# Side-chain swaps in a nanobody against CcmA

The target was the Bacillaceae cell shape determination protein CcmA: MLNKKKPQVDSVDTIIGADTVFEGKISSKTSLRVEGTLQGEVHLDGDLTVGTNGSVTHDVQARNVTLAGHISGNLTVSEKLHILSSGHFEGKARIGALVIEDGAVFDGESQMNKEKSPQKQSDETKEAQPKKQKA

The starting nanobody binder, numbered sequentially along its chain, was: QVQLQESGGGLVQPGGSLRLSCAASGSISSIIIIGWYRQVPGKERELVATIASGGYTNFADSARGRFTISRGNAKNTVYLQMNNLKPEDTAVYYCWSLQRGRGVTSTWGQGTQVTVSS

A model of the two together, with the target as the first chain:
């Protein structure tokens, strides 16, 4: 058996595992998955996924962001920010489009592109208020 | 179930120093990052400094070089040492923690006022 199929890691995602704390700057042309703790700066041409146990603190720039864990700080998303029901964002965001599920928390300011942003909000969860102060 | 209690705020002249303390209680072994935000009235909270459970520290540009963050011997108290204070450091300072259990959650203290003025 000579050449197996190419391993599918040509566009390798960097993964920060659970219980790992990484401090520094990550730059990548591809995607990053955070299941642990990242303190610092994330600059991706591709997509960021933050898992339920993951967190990123300080600065994030990415194309698409899928957030099930926690981001605090400054967030720039050139295309879509999707905050899942367990996701929590605090801080300032510049976003192309926002999709927010019931239960998600957006606590801070956002600046959207001039296109109509999707309006996703639920009366059943108090954590979907960007304005604040909900425990 | 983490609770945070700040202390140490007050009035200080420009160039002076203050040390803020944050006492954590409850499920403190679940804390993965603890640190400080501050809020000037009418503005959003901004990150100032953090320390991870492994001891790594990070600072906002406005604080770097002037502030230090450390943990007490029992690891349930976090200190923010603020030196060479400037009027623009005037804000309410909040202790903030990030903890991991079944998911990741954050906790905020009630805040302590720091005022830097002549």
């Amino acid at each position: 058996m000579l050449n197996k199929k190419k391993p599918q890691v040509d566009s390798v995602d960097t993964i920060i595992g659970a219980d790992t704390v990484f401090e520094g700057k990550i730059s990548s042309k591809t995607s990053l998955r955070v299941e642990g703790t990242l303190q610092g700066e994330v600059h991706l041409d591709g997509d960021l996924t933050v898992g339920t146990n993951g967190s990123v603190t300080h600065d994030v720039q990415a194309r698409n962001v899928t957030l099930a864990g926690h981001i605090s700080g400054n967030l720039t998303v050139s295309e879509k920010l999707h905050i899942l029901s367990s996701g929590h964002f605090e801080g300032k965001a510049r976003i192309g489009a926002l999709v927010i599920e019931d239960g998600a928390v957006f606590d801070g300011e956002s600046q959207m592109n001039k296109e109509k942003s999707p309006q996703k909000q639920s009366d059943e969860t108090k954590e979907a208020q960007p304005k604040k102060q909900k425990a | 179930q983490v609770q945070l209690q700040e202390s140490g705020g007050g009035l200080v002249q420009p160039g002076g120093s203050l040390r803020l303390s944050c006492a954590a209680s409850g499920s403190i072994s679940s804390i993965i990052i603890i640190g400080w935000y501050r809020q000037v009235p009418g503005k959003e909270r901004e990150l100032v400094a953090t320390i991870a459970s492994g001891g790594y520290t990070n600072f906002a540009d406005s604080a770097r070089g002037r502030f230090t963050i450390s943990r007490g011997n029992a690891k349930n108290t976090v200190y923010l040492q603020m030196n060479n204070l400037k009027p623009e450091d005037t804000a309410v300072y909040y202790c903030w923690s990030l903890q991991r259990g079944r998911g990741v959650t954050s906790t905020w203290g009630q805040g302590t006022q720091v005022t830097v003025s002549s």

All structures and binding effects here were estimated by modeling, and none was tested experimentally.

## Step 1: S106I

The binder's S106, in CDR3, hydrogen-bonded to target H70 and E90 and rested against H70. With isoleucine there, predicted affinity fell, and the starting design remained the running best. No reliable pose emerged, but isoleucine has no hydroxyl, so losing those hydrogen bonds was a likely cause.

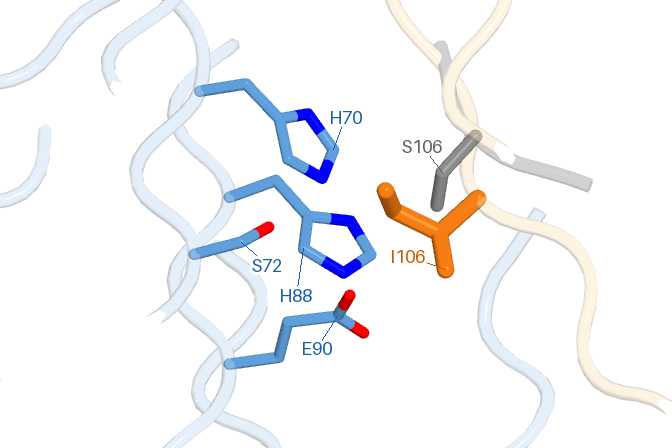
S106I is shown near target H70, S72, H88 and E90, with the old side chain gray, the new one orange and target residues blue. Here and below, any dashes link polar atoms that lie close in one sampled model; the text follows the consensus of the predictions, so the two can differ.

## Step 2: R100K

In CDR3, the binder's R100 hydrogen-bonded to target T37 and the backbone of N53, and packed against N53. The predicted effect of lysine was positive, and R100K joined the running best. K100 kept the positive charge and the N53 contacts but lost the T37 bond, so the contacts did not explain the gain.

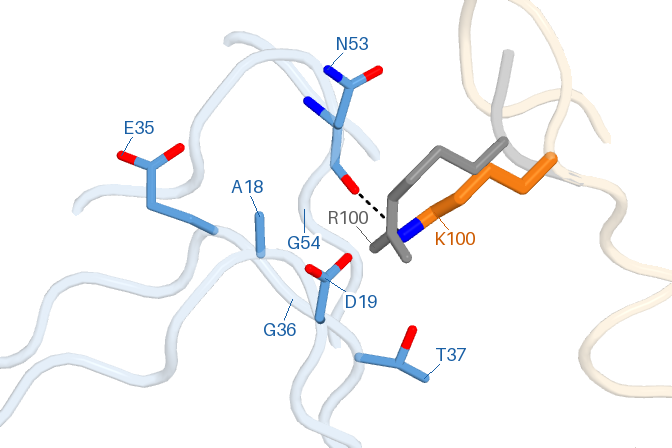
R100K is shown with target residues including A18, T37 and N53.

## Step 3: Y56H

The binder's Y56, in CDR2, lay against target E23. Histidine was predicted to be very harmful and was dropped. The model could not place this variant with confidence. A shorter, polar ring may have covered the E23 side chain poorly.

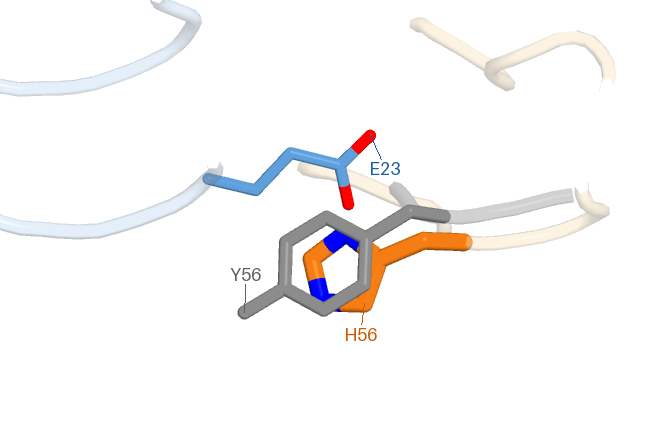
Y56H appears beside target E23.

## Step 4: I33H

In CDR1, the binder's I33 packed against target Q39. Predicted affinity was far lower with histidine, so isoleucine stayed. The binding mode became uncertain, perhaps because a flat, polar ring could not reproduce the fit of a branched aliphatic side chain.

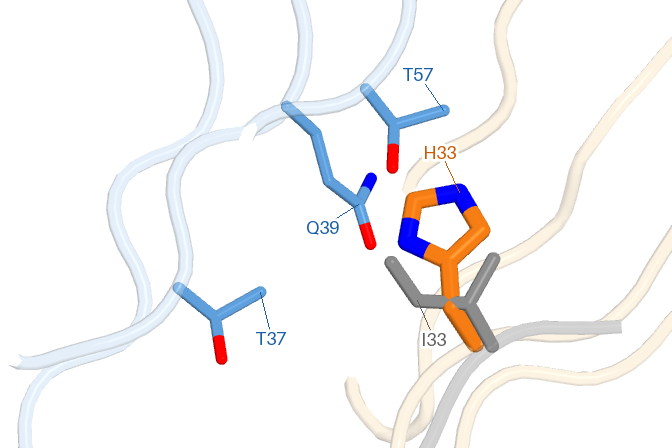
I33H is drawn with target T37, Q39 and T57.

## Step 5: I33Y and N58Y

Tyrosines replaced the binder's I33, which touched target Q39, and its CDR2 residue N58, which touched target H58. The predicted effect was strongly negative, and neither swap was kept. There was no dependable pose to inspect. Another ring at 33 may have fitted badly, but the two swaps could not be judged separately.

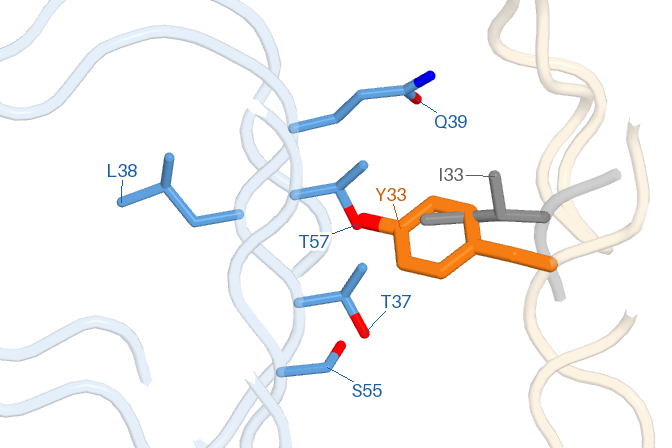
I33Y is shown with target residues including T37, Q39 and T57.

## Step 6: Y56F

This swap removed the hydroxyl from the binder's Y56, the residue resting on target E23. It was predicted to be harmless but brought no clear gain, so the running best kept tyrosine. F56 still packed against E23, suggesting that the hydroxyl mattered less than the side chain's carbon surface.

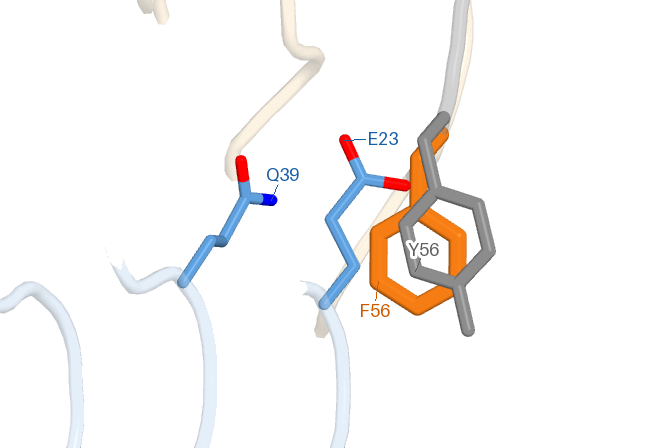
Y56F appears with target E23 and Q39.

## Step 7: L98W

The binder's L98, in CDR3, leaned on target H70. With tryptophan, predicted affinity fell sharply, and the swap was discarded. No convincing complex was modeled. The large, rigid indole may have needed more room than the surface around H70 offered.

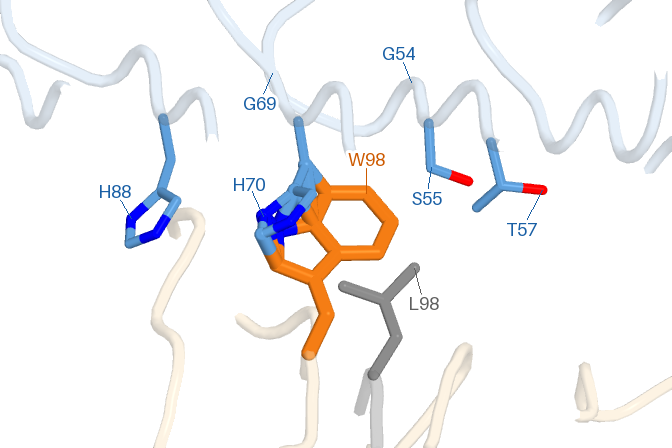
L98W is drawn with target residues including S55, H70 and H88.

## Step 8: Y56R and S106G

Arginine replaced the binder's Y56, which packed on target E23, and glycine replaced its S106, which hydrogen-bonded to target E90. The pair was predicted to be very harmful and was set aside. Its pose was unresolved. Losing the serine hydroxyl again was a plausible cause, though arginine's share remained unknown.

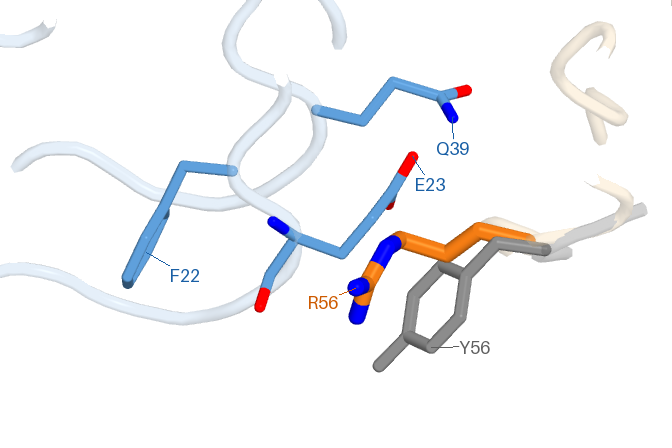
Y56R, laid onto the earlier design's pose, is shown with target F22, E23 and Q39.

## Step 9: T50G

In CDR2, the binder's T50 hydrogen-bonded to target Q39 and H58. Glycine left predicted affinity much lower, and threonine was retained. The variant had no trustworthy placement. Removing the side chain probably cost both its hydrogen bonding and its snug fit.

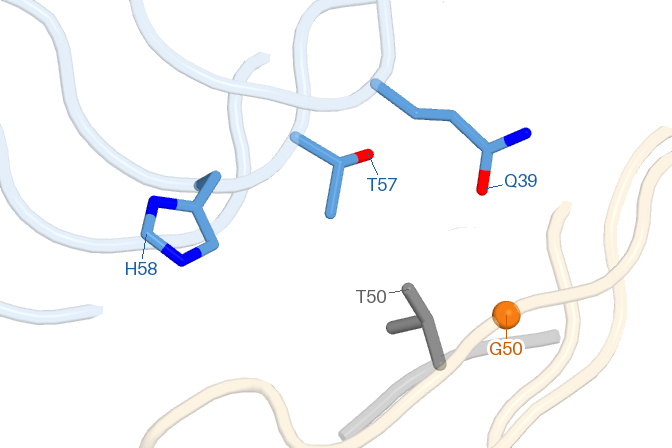
T50G is shown near target Q39, T57 and H58.

## Step 10: T50N

Asparagine, another polar residue, replaced the binder's T50 and its hydroxyl link to target Q39 and H58. The predicted effect was strongly negative, leaving the running best unchanged. Again the pose was uncertain. An amide holds its polar atoms farther out than threonine does, so the site probably required a particular geometry as well as polarity.

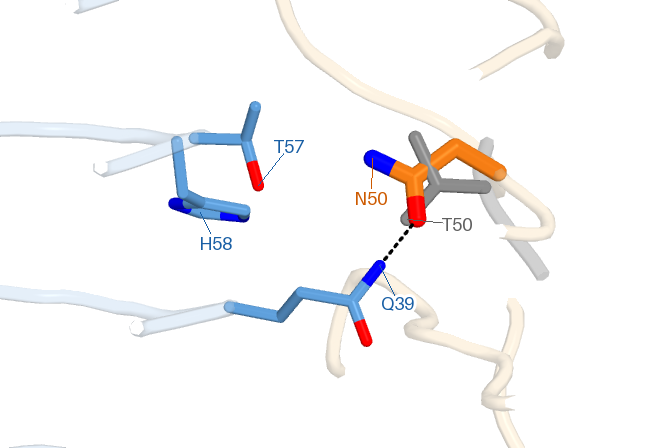
T50N is drawn with target Q39, T57 and H58.

## Step 11: L98S

Serine took the place of the binder's L98, which packed against target H70. Predicted affinity fell, though less than with tryptophan, and leucine stayed. The model settled on no clear pose. Serine probably left H70 poorly covered, and together the two swaps suggested a need for a medium-sized nonpolar side chain.

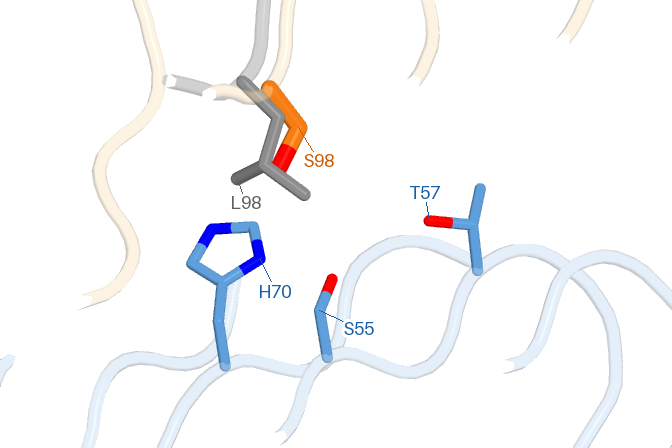
L98S appears with target S55, T57 and H70.

## Step 12: R102T

The binder's R102, in CDR3, only grazed target N53. With threonine, predicted affinity was about the same, and the swap was not adopted. T102 made similarly faint contact with N53, so this side chain probably contributed little.

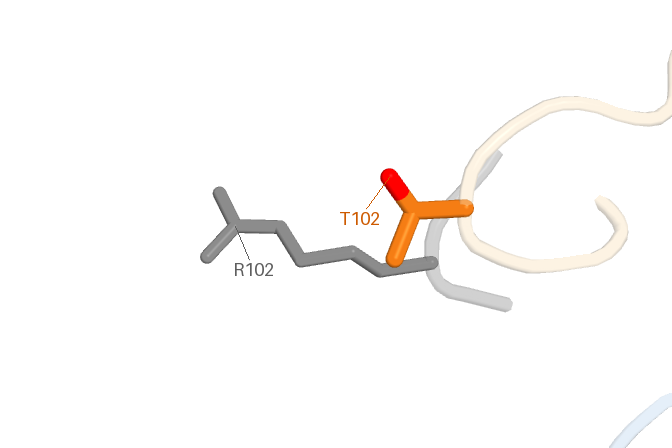
R102T is shown alone, with no target residue close enough to be drawn.

## Step 13: S106Y

Tyrosine replaced the binder's S106, a hydrogen-bond partner of target E90. The swap was predicted to be very harmful and went no further. No reliable arrangement was found. Tyrosine carries its hydroxyl at the end of a bulky ring, which probably could not meet E90 as serine did.

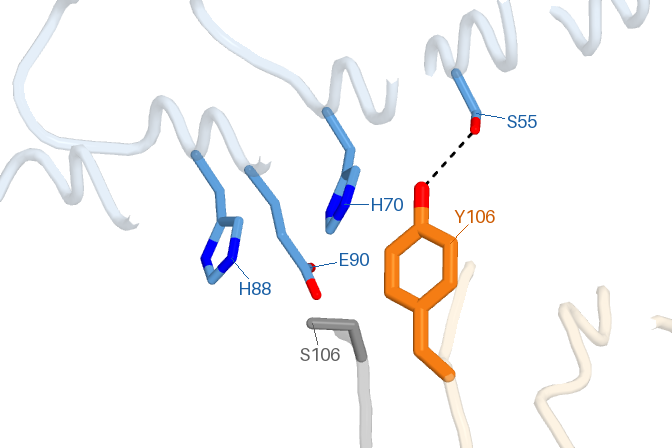
S106Y is shown among target S55, H70, H88 and E90.

## Step 14: I32L

In CDR1, the binder's I32 lightly brushed target T37 and S55. Predicted affinity fell steeply with leucine, so the running best held. The pose was uncertain, and such faint contacts did not explain the loss. Isoleucine's branch near the backbone may have helped shape the loop.

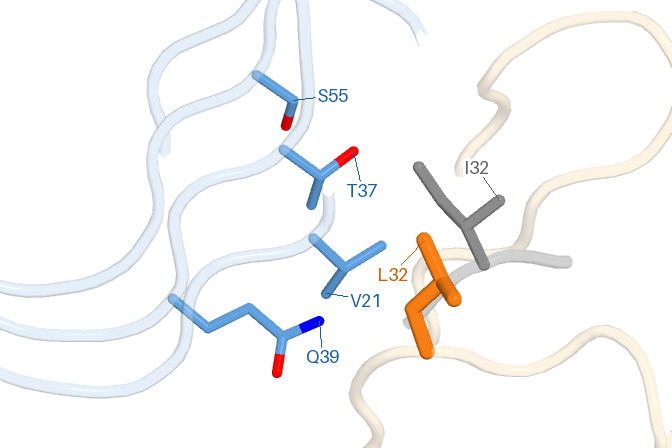
I32L is drawn with target V21, T37, Q39 and S55.

## Step 15: I33R and R102E

Arginine replaced the binder's I33, which packed on target Q39, and glutamate replaced its R102, which skimmed target N53. The predicted effect was strongly negative, and both swaps were dropped. The complex could not be modeled confidently. Earlier steps made position 33 the likelier cause, but the charge reversal at 102 was never tried alone.

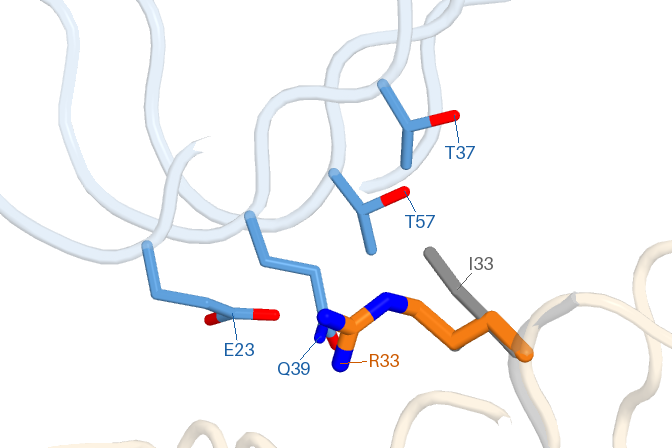
I33R, laid onto the earlier design's pose, appears with target E23, T37, Q39 and T57.

## Step 16: Y56K and N58H

In CDR2, lysine replaced the binder's Y56, which lay on target E23, and histidine replaced its N58, which touched target H58. Predicted affinity rose greatly, and both swaps entered the running best.

K56 still packed on target E23, and its backbone hydrogen-bonded to target Q39. The binder's new H58 hydrogen-bonded to target E23 and E41 and packed against target Q39, G40 and H58. Lysine's long chain and positive charge may have suited this acidic patch, while histidine supplied a ring that could both pack and hydrogen-bond. Neither swap was tried alone, so the credit belonged to the pair.

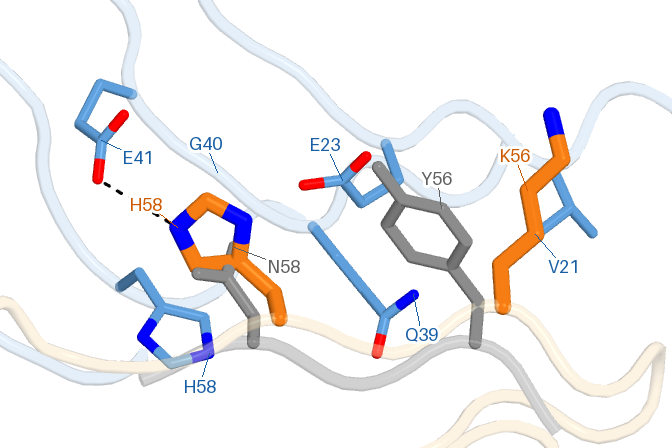
N58H and Y56K are shown with target V21, E23, Q39, G40, E41 and H58.

## Step 17: A52T

The binder's A52, in CDR2, only just reached target V21 and Q39. Threonine was predicted to be helpful and was carried into the running best. The binder's T52 packed against both residues, probably filling a gap that alanine had left.

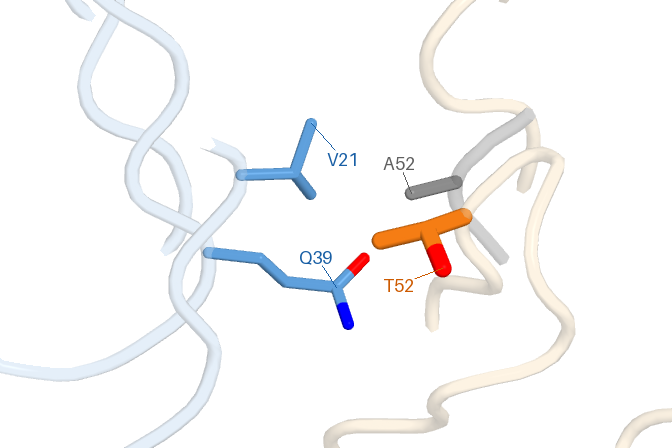
A52T appears beside target V21 and Q39.

## The resulting design

The overall best carried A52T, Y56K, N58H and R100K, with a confidently modeled interface and far higher predicted affinity than the start. Its sequence was: QVQLQESGGGLVQPGGSLRLSCAASGSISSIIIIGWYRQVPGKERELVATITSGGKTHFADSARGRFTISRGNAKNTVYLQMNNLKPEDTAVYYCWSLQKGRGVTSTWGQGTQVTVSS

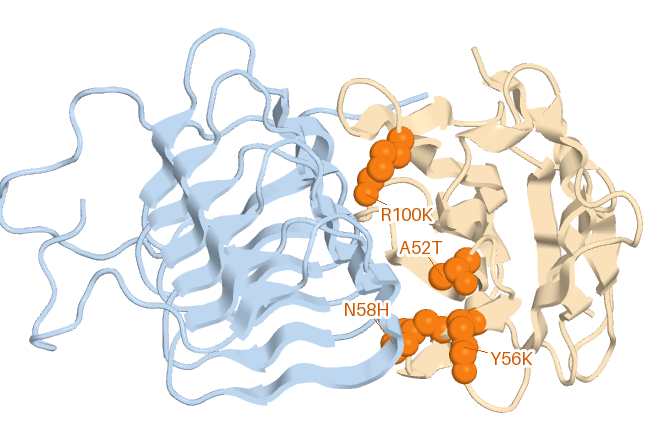
The whole final complex is shown with the target pale blue, the binder pale orange and side chains that differ from the start as orange spheres.

## What the predictions favored against CcmA

Around target Q39, the predictions favored isoleucine at binder positions 32 and 33, threonine at 50 for hydrogen bonding, and threonine at 52 for packing that extended to target V21. The acidic patch of target E23 and E41 was best served by binder K56 and H58 together.

In CDR3, the predictions favored a medium-sized nonpolar leucine at 98 against target H70, a small serine at 106 bonding to target E90, and lysine at 100 reaching the backbone of target A18 and N53. Binder W96 and W108 also hydrogen-bonded to target E90, while binder R45 and R64 formed salt bridges with target D107 and E41, respectively, but none of these was varied.

The swaps to avoid, by these predictions, were bulky rings at binder positions 98 and 106, histidine at 33 or 56, leucine at 32, serine at 98, and those removing or displacing the hydroxyl at 50 or 106. Only phenylalanine at 56 and threonine at 102 left predicted affinity essentially unchanged.